The target was a PTS EIIB type-3 domain-containing protein from Bacillota.

Target sequence: MKILLVCYGGLSTSMLVNRMKTAVAESKNLRDKNIVIEAWGKEEYYEKLDDTRIIMLGPQVSMLQEEVKKVALDHGYDVPVVVIDKDHYGAMEAVPVLLAAFDAMKANKEQKGG

Starting antibody Fv, with heavy (H:) and light (L:) chains each numbered sequentially: VH: QVQLQESGPGLVKPSETLSLTCTVSGFSLDSIDIHWVRQAPGKGLEWLGVISTDGFELYNTPFTSRLTISVDTSKNQFSLKLSSVTAADTAVYYCARSETSGLGHWGQGTLVTVSS VL: EIVLTQSPDFQSVTPKEKVTITCRASQSVVTTVHWYQQKPDQSPKLLIKHASTLHSGIPSRFSGSGSGTDFTLTINSLEAEDAATYYCQQASGIHYTFGQGTKLEIK

This is the structural model for those sequences.
């Protein structure tokens, strides 16, 4: 399954993604679930939707939330689209970003009946 | 009103397993993470780990082999088990809930003494 | 792995003074330092989040600043009830850590 980030590139985004990967690898409950974490720009993400279970927007692209939801739906992906908290993103806080991702995926699954 | 309350045995013998529960009320469990933090008498705070209701968990490195944190959403309870305890594990144990940032809600703490 | 070192370990203070407590991280934590107050026989209480944001219900005499590795908690015009131990905490790594604490006592 894929957690897809849509944001600016650069060092801070790469560090956040690497910290998220490390946290998943250390979790006894998650490390064997084949969780893929990728970050792409606003002109690229729609080509990277395979196996996506959630799309997370960096705060600098938060205005795209409705557009990204529609684009994902048009490509066959009815998945949650959430905005990463600006403090968590800016400080590269992987744990609260992952918590928000799992909470959103759980809420979406319950809304659709499984 | 958010409330967290730790409970446990108070006294545990060396080499045995310390078991604690954190009972949570006043908010929904479907989007909650609980942290465990301990404080040895006269010492500072030590972060033990975190768990979400979705089962995502992390442990502080020294505890990865001895510590298990779990959740039972049907009982609104989070649990901590620490195996093979020694006198160094004597502490007040807290559960705390994160908000968007920081640990904004803490239980009152429960003292666990490891002694023969 | 991220070590937080507070200074001073202990300070005896007079009411209405300005008090400054520092927290130094062994590596950059950007702005992810939270400050807690702990009074004797009580649970920790969140004061400041993300270096400088005052937590709800905390008096405005408390403030925080800093980024990277160097952080400061300031109490402007200390009150008697501010006698407590203060902890900084980082949440930038996937494992959280606390500073060793700074105890403030009233002269």
């Amino acid at each position: 399954m894929k957690i897809l980030l849509v944001c600016y590139g650069g060092l801070s985004t790469s560090m956040l993604v690497n910290r998220m990967k490390t946290a998943v690898a250390e979790s006894k409950n998650l490390r064997d679930k084949n969780i893929v974490i990728e970050a792409w720009g606003k002109e690229e993400y729609y080509e990277k939707l395979d196996d996506t279970r959630i799309i997370m927007l960096g705060p600098q692209v938060s205005m795209l939330q409705e557009e990204v939801k529609k684009v994902a739906l048009d490509h066959g992906y009815d998945v949650p689209v959430v905005v990463i908290d600006k403090d968590h993103y800016g400080a590269m806080e992987a744990v609260p970003v992952l918590l928000a991702a799992f909470d959103a995926m759980k809420a979406n699954k319950e809304q659709k009946g499984g | 009103q958010v409330q967290l309350q730790e409970s446990g045995p108070g006294l545990v013998k060396p080499s045995e397993t310390l078991s604690l529960t954190c009972t949570v009320s006043g908010f929904s469990l479907d989007s909650i993470d609980i942290h465990w933090v301990r404080q040895a008498p006269g010492k500072g705070l030590e972060w033990l780990g975190v768990i979400s209701t979705d089962g995502f968990e992390l442990y502080n490195t020294p505890f990865t082999s001895r510590l298990t944190i779990s959740v039972d959403t049907s009982k609104n309870q989070f649990s901590l088990k620490l195996s093979s305890v020694t006198a160094a594990d004597t502490a007040v144990y807290y559960c705390a809930r994160s908000e968007t940032s920081g640990l904004g809600h803490w239980g009152q703490g429960t003292l666990v003494t490891v002694s023969s | 792995e991220i070590v937080l070192t507070q200074s001073p370990d202990f300070q005896s203070v007079t009411p209405k003074e300005k008090v400054t407590i520092t927290c130094r991280a062994s590596q950059s934590v950007v702005t992810t330092v939270h400050w807690y107050q702990q009074k004797p026989d009580q649970s920790p209480k969140l004061l400041i989040k993300h270096a400088s944001t005052l937590h709800s219900g905390i008096p405005s005499r408390f403030s925080g600043s800093g980024s990277g590795t160097d952080f400061t908690l300031t109490i402007n015009s200390l009150e008697a009830e501010d006698a407590a131990t203060y902890y900084c905490q980082q949440a930038s790594g996937i494992h959280y850590t606390f500073g060793q604490g700074t105890k403030l006592e009233i002269k």

All structures and binding effects described here were computed rather than measured.

## Trial 1: H:Glu57Leu

Once H:Glu57Leu was made in CDR-H2, the binder was predicted to grip the target more loosely than the starting design did. The glutamate side chain had hydrogen-bonded to target Ser27 and to the backbone of Lys28 and Asn29 in the same target loop. Leucine kept a main-chain bond to Ser27 and lay against Asn29, but had no polar group to replace the carboxylate, which probably explained the loss. The starting design remained the current lead.

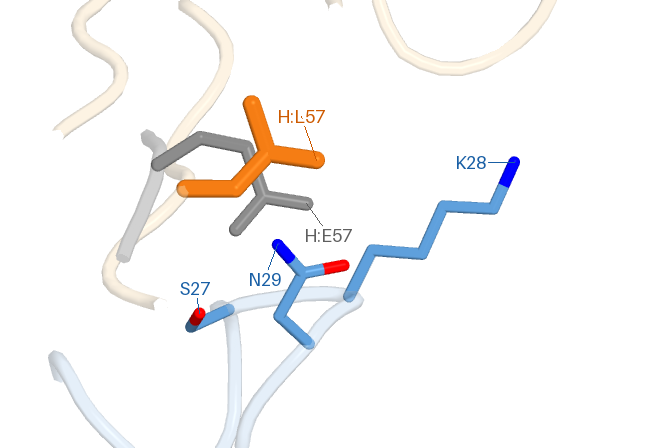
H:Glu57Leu, with the old side chain in gray, the new one in orange, and target Ser27, Lys28 and Asn29 in blue. Dashes in these pictures mark polar contacts in a single prediction; a bond that most other predictions lack is treated as absent in the text.

## Trial 2: H:Ser31His + H:Ser101Thr

The H:Ser31His + H:Ser101Thr variant did essentially nothing to predicted binding relative to the current lead. The serines, in CDR-H1 and CDR-H3, had only grazed target Asp103 and His88, respectively. Histidine now rested on Asp103 and threonine on target Pro96, while L:His50 lost contact with target Asp87. The gains and the loss may have offset each other, and neither edit was kept.

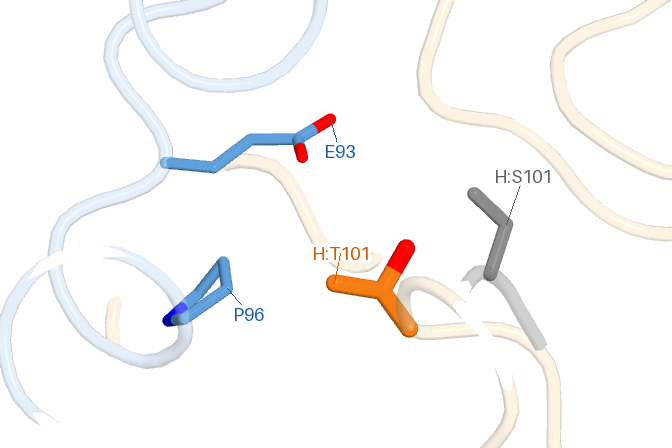
H:Ser101Thr near target Glu93 and Pro96, with the old binder superimposed on the new pose.

## Trial 3: L:Thr32His

The predicted change in binding for L:Thr32His, in CDR-L1, was a large decrease. Threonine had sat against target Glu93 and hydrogen-bonded to it. With histidine, the complex could not be modelled reliably, so there were no new contacts to interpret. The ring may have been too bulky for a site that accommodated a small hydroxyl side chain. The current lead stood.

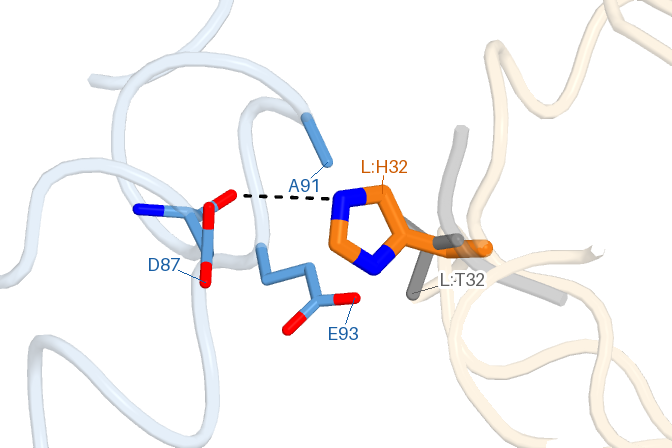
L:Thr32His with target Asp87, Ala91 and Glu93.

## Trial 4: H:Glu57Asp

With H:Glu57Asp in place, the binder was expected to hold the target more tightly than the current lead did. Aspartate preserved the glutamate's hydrogen bonds to the target loop, added a bond to Asn29 and pressed against Lys28. The backbone of framework residue H:Leu67 also bonded to Lys28, and L:Ile94 met target Arg19. Carrying the same charge on a shorter side chain apparently allowed a closer fit. This variant became the current lead.

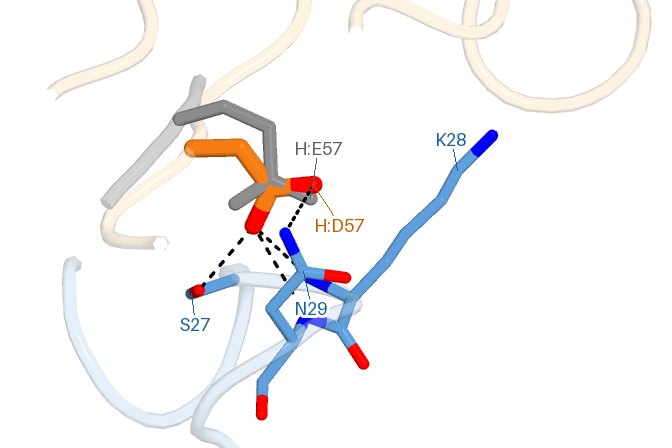
H:Glu57Asp with target Ser27, Lys28 and Asn29.

## Trial 5: H:Asp57Lys

The H:Asp57Lys variant greatly reduced predicted binding relative to the current lead. Aspartate had engaged target Ser27, Lys28 and Asn29, whereas the lysine variant gave no trustworthy arrangement of the complex. A long, positive side chain was presumably unable to accept the loop's hydrogen bonds, and may also have been repelled by Lys28. Aspartate stayed.

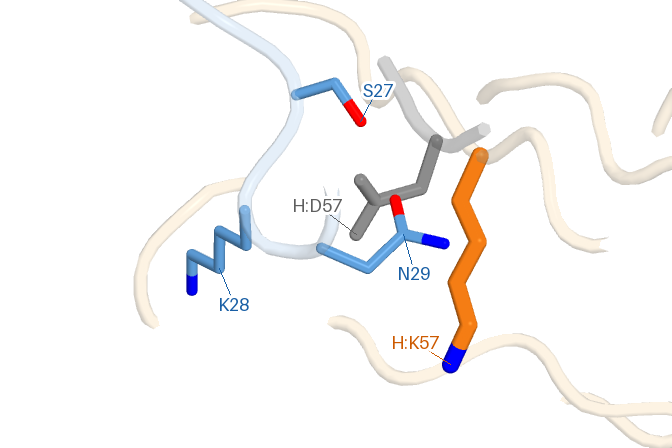
H:Asp57Lys with target Ser27, Lys28 and Asn29.

## Trial 6: H:Asp30Tyr

For H:Asp30Tyr, in CDR-H1, the computed change in binding was negligible. Aspartate had touched target Lys106 while lying near the like charge of target Glu110. Tyrosine kept the Lys106 contact and removed that charge pairing, although L:Ile94 lost its contact with target Arg19. The repulsion had apparently cost little, and the edit was not carried forward.

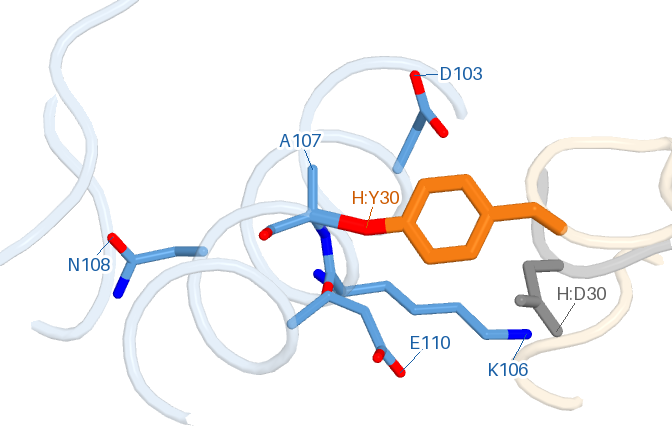
H:Asp30Tyr with target Asp103, Lys106, Ala107, Asn108 and Glu110.

## Trial 7: H:Asp33Val

After H:Asp33Val, also in CDR-H1, the modelled grip was about as tight as that of the current lead. Both side chains lay against Leu99 on a target helix, and no other contacts changed. Valine was chemically the more natural partner for leucine, and the contacts did not explain why it brought no gain. The current lead was unchanged.

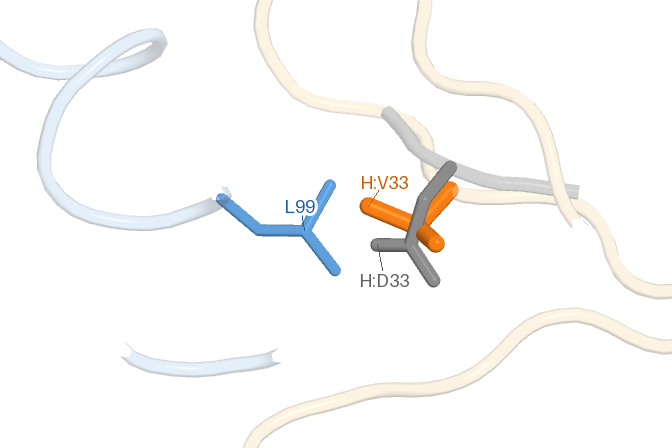
H:Asp33Val beside target Leu99.

## Trial 8: L:Ile94Gly

The effect of L:Ile94Gly, in CDR-L3, was to reduce predicted binding. Isoleucine had spanned the helical target residues Arg19, Thr22, Ala23 and Val95, whereas glycine only brushed Val95. H:Phe56 gained contact with Val95, but this apparently did not make up for the missing nonpolar surface. Glycine may also have made the loop more flexible. Isoleucine was retained.

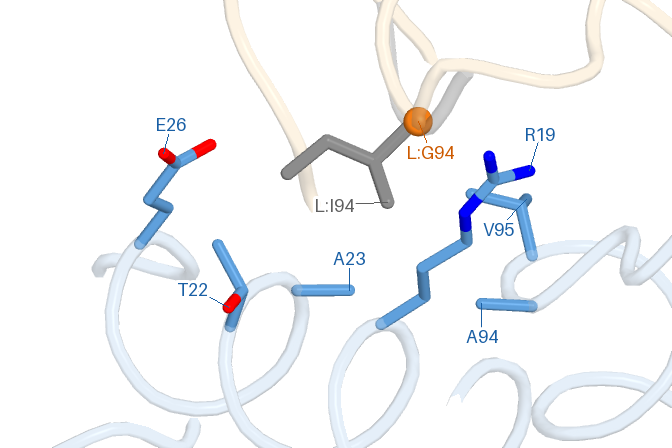
L:Ile94Gly with target Arg19, Thr22, Ala23, Glu26, Ala94 and Val95.

## Trial 9: H:Asp57Ser

The computed result for H:Asp57Ser was a steep drop in binding. Serine retained the main-chain bond to target Ser27 and a hydrogen bond to Asn29. It lost the aspartate's side-chain bonds to Ser27 and to the backbone of Lys28 and Asn29, along with the close packing against that loop. Being small and polar was seemingly insufficient without the carboxylate. The edit was dropped.

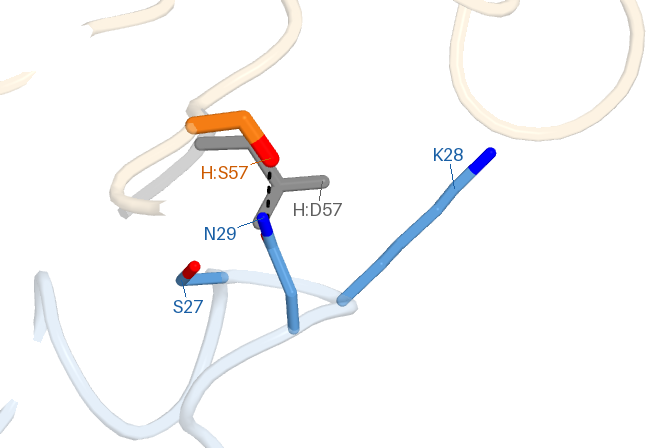
H:Asp57Ser with target Ser27, Lys28 and Asn29.

## Trial 10: H:Ser52Thr + H:Phe56Tyr

Once H:Ser52Thr + H:Phe56Tyr were made in CDR-H2, the predicted grip was far looser than that of the current lead. Phenylalanine had occupied a largely nonpolar patch formed by target Ala23, Ser27, Leu30, Leu98, Leu99 and Phe102, of which tyrosine reached only Leu30 and Phe102. H:Ser52 had skimmed Leu99, while threonine leaned on Phe102.

The binder also shifted on the target. H:Val50 and H:Leu58 found new nonpolar contacts, but the losses included the bond from H:Asp57 to target Asn29. Burying a hydroxyl or adding a methyl group could each have disturbed the fit, and this trial did not separate them. Neither edit was kept.

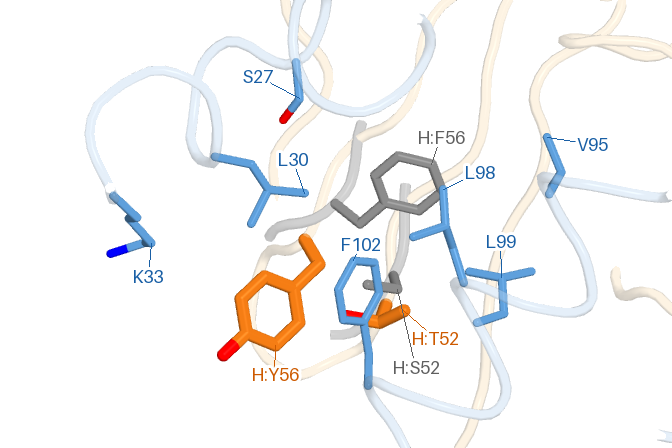
H:Ser52Thr + H:Phe56Tyr with target Ser27, Leu30, Lys33, Val95, Leu98, Leu99 and Phe102.

## Trial 11: L:Thr32Ser

The L:Thr32Ser variant improved predicted binding over the current lead. Like threonine, serine touched target Glu93 and hydrogen-bonded to it. In CDR-H3, H:Ser101 gained a bond to Glu93, while the backbone of H:Thr100 lost its bond to target His88. Removing the methyl group may have made room around the glutamate, consistent with the poor result for the larger histidine. The edit joined H:Glu57Asp in the current lead.

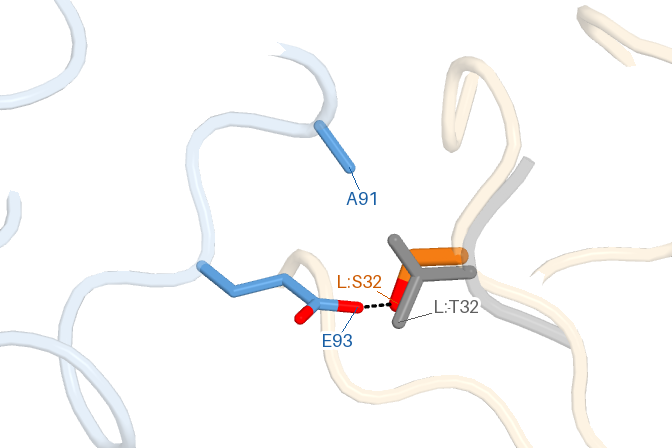
L:Thr32Ser with target Ala91 and Glu93.

## Trial 12: H:His35Phe + H:Asp57Tyr

The modelled change in binding for H:His35Phe + H:Asp57Tyr was a decrease. In CDR-H1, phenylalanine reached target Leu99, where histidine had made no lasting contact. Tyrosine kept the main-chain bond to target Ser27 and touched Asn29, but gave up the aspartate's side-chain hydrogen bonds, and H:Leu67 released target Lys28. Earlier trials made the missing carboxylate the likelier cause, although neither edit was tested alone. Both were discarded.

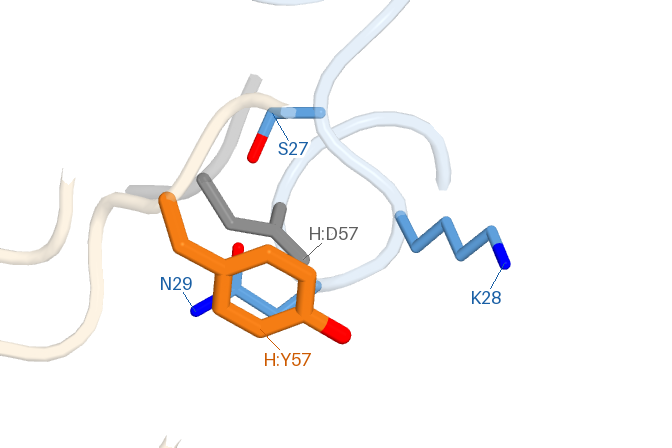
H:Asp57Tyr with target Ser27, Lys28 and Asn29.

## Trial 13: H:Asp33Thr + H:Asp54Asn

With H:Asp33Thr + H:Asp54Asn, the binder was predicted to grip more tightly than the current lead did. Threonine kept the contact with target Leu99. In CDR-H2, H:Asp54 had rested against target Phe102 and Lys106. Asparagine stayed on Phe102 and hydrogen-bonded to target Asp103 and the Leu99 backbone. H:Thr100 regained its bond to target His88, and H:Phe56 exchanged contacts with target Ala23, Ser27 and Phe102 for Val95.

A neutral amide plausibly suited the neighbourhood of Asp103 better than another acid did, but the gain could be assigned only to the pair. Both edits entered the current lead.

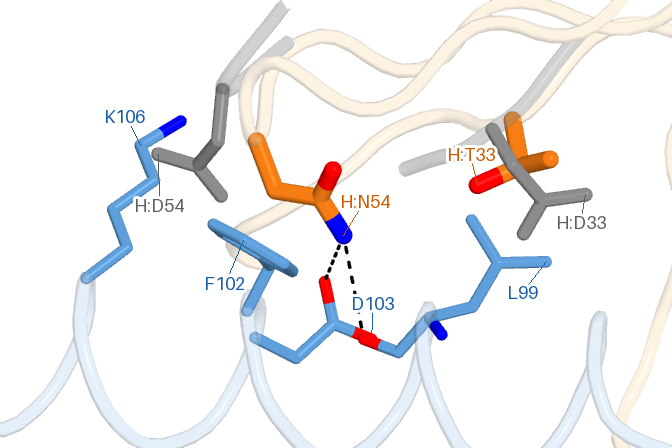
H:Asp33Thr + H:Asp54Asn with target Leu99, Phe102, Asp103 and Lys106.

## Trial 14: H:Asn54Gly

The H:Asn54Gly variant left computed binding essentially level with the current lead. The amide's contacts disappeared, but the glycine backbone and H:Ser52 both hydrogen-bonded to target Asp103. H:Val50 also met target Leu99, and H:Phe56 regained target Ala23. These adjustments may have compensated, suggesting that a lack of negative charge mattered more here than the amide itself. Asparagine was retained.

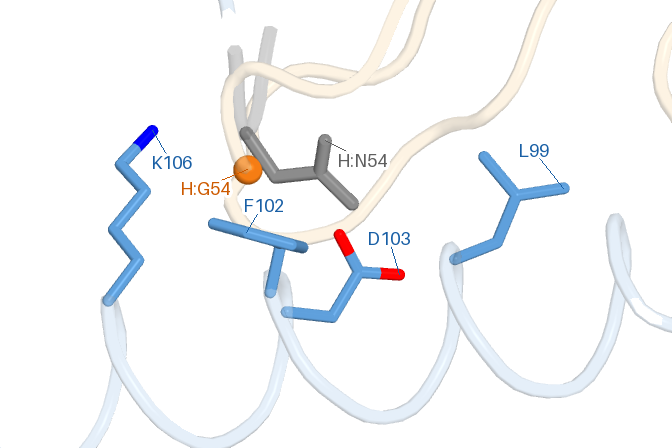
H:Asn54Gly with target Leu99, Phe102, Asp103 and Lys106.

## Trial 15: H:Asp30Glu + H:Tyr59Trp

No appreciable change in binding was predicted for H:Asp30Glu + H:Tyr59Trp. Aspartate had scarcely reached target Lys106, and glutamate found no stable partner. In CDR-H2, tryptophan lay against target Lys28 as tyrosine had, while H:Asp57 stopped packing against that lysine. The larger side chains seemed to add nothing useful, and the current lead stood.

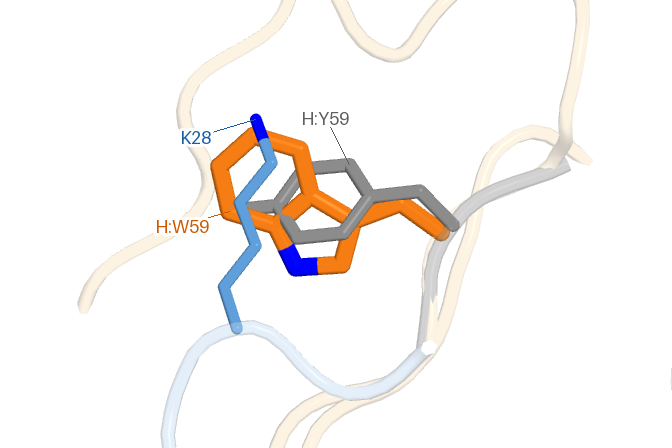
H:Tyr59Trp beside target Lys28.

## Trial 16: H:Ser52Thr

Once H:Ser52Thr was made alone, the binder was expected to hold the target more loosely than the current lead did. Serine had lightly touched target Leu99 and Asp103, and threonine sat more fully against Leu99. However, H:Asn54 lost its bonds to Asp103 and the Leu99 backbone, instead bonding to the backbone of target Phe102 and touching Lys106. H:Phe56 traded target Val95 for Ala23. The extra methyl group probably displaced its neighbours in CDR-H2, as it may have in trial 10. Serine stayed.

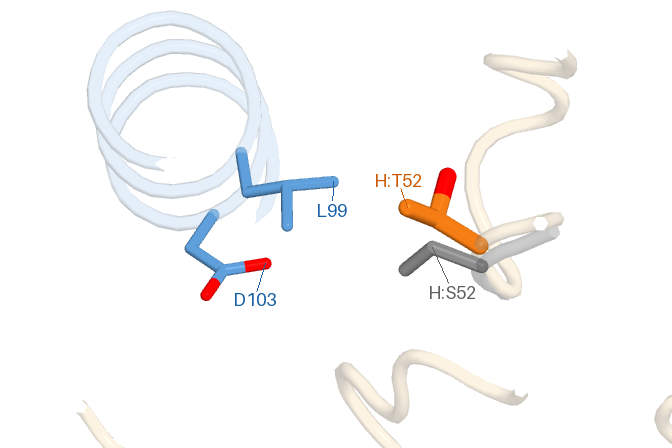
H:Ser52Thr with target Leu99 and Asp103.

## The resulting design

The best design overall came from trial 13 and carried H:Asp33Thr + H:Asp54Asn + H:Glu57Asp + L:Thr32Ser. It was predicted to bind far better than the starting design, and its interface was modelled with confidence.

Final sequence: VH: QVQLQESGPGLVKPSETLSLTCTVSGFSLDSITIHWVRQAPGKGLEWLGVISTNGFDLYNTPFTSRLTISVDTSKNQFSLKLSSVTAADTAVYYCARSETSGLGHWGQGTLVTVSS VL: EIVLTQSPDFQSVTPKEKVTITCRASQSVVTSVHWYQQKPDQSPKLLIKHASTLHSGIPSRFSGSGSGTDFTLTINSLEAEDAATYYCQQASGIHYTFGQGTKLEIK

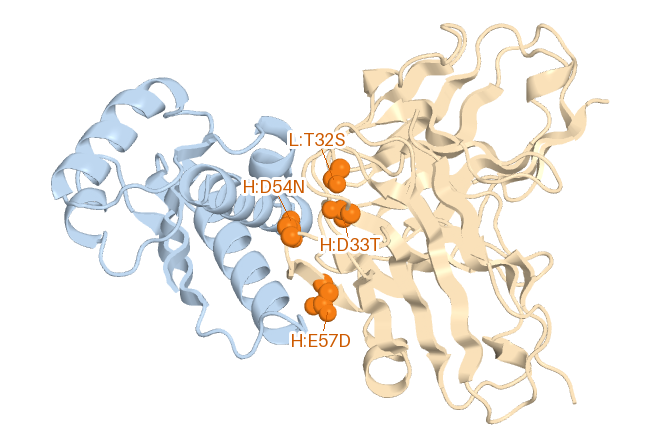
The final complex, with the target in pale blue, the binder in pale orange, and side chains that differ from the start as orange spheres.

## What the predictions favored

The clearest preference was for a short carboxylate at H:57, hydrogen-bonded to the target loop from Ser27 to Asn29. Aspartate outranked glutamate, and every variant lacking an acid there lost ground. Beside target Glu93, the predictions favored a small hydroxyl side chain at L:32, with serine ahead of threonine and histidine far behind.

The target's helices were best matched by nonpolar side chains, with H:Phe56 against Val95, Leu98, Leu99 and the loop residue Leu30, and L:Ile94 across Arg19, Thr22 and Ala23. Near target Leu99 and Asp103, neutral residues at H:33 and H:54 were favored as a pair, and glycine served about as well as asparagine at H:54. The edits tried at H:30, H:31, H:59 and H:101, mostly in pairs, made little difference.

The predictions argued against removing or reversing the charge at H:57, stripping the side chain from L:94, and adding bulk at L:32 or H:52, especially when threonine at H:52 came with tyrosine at H:56.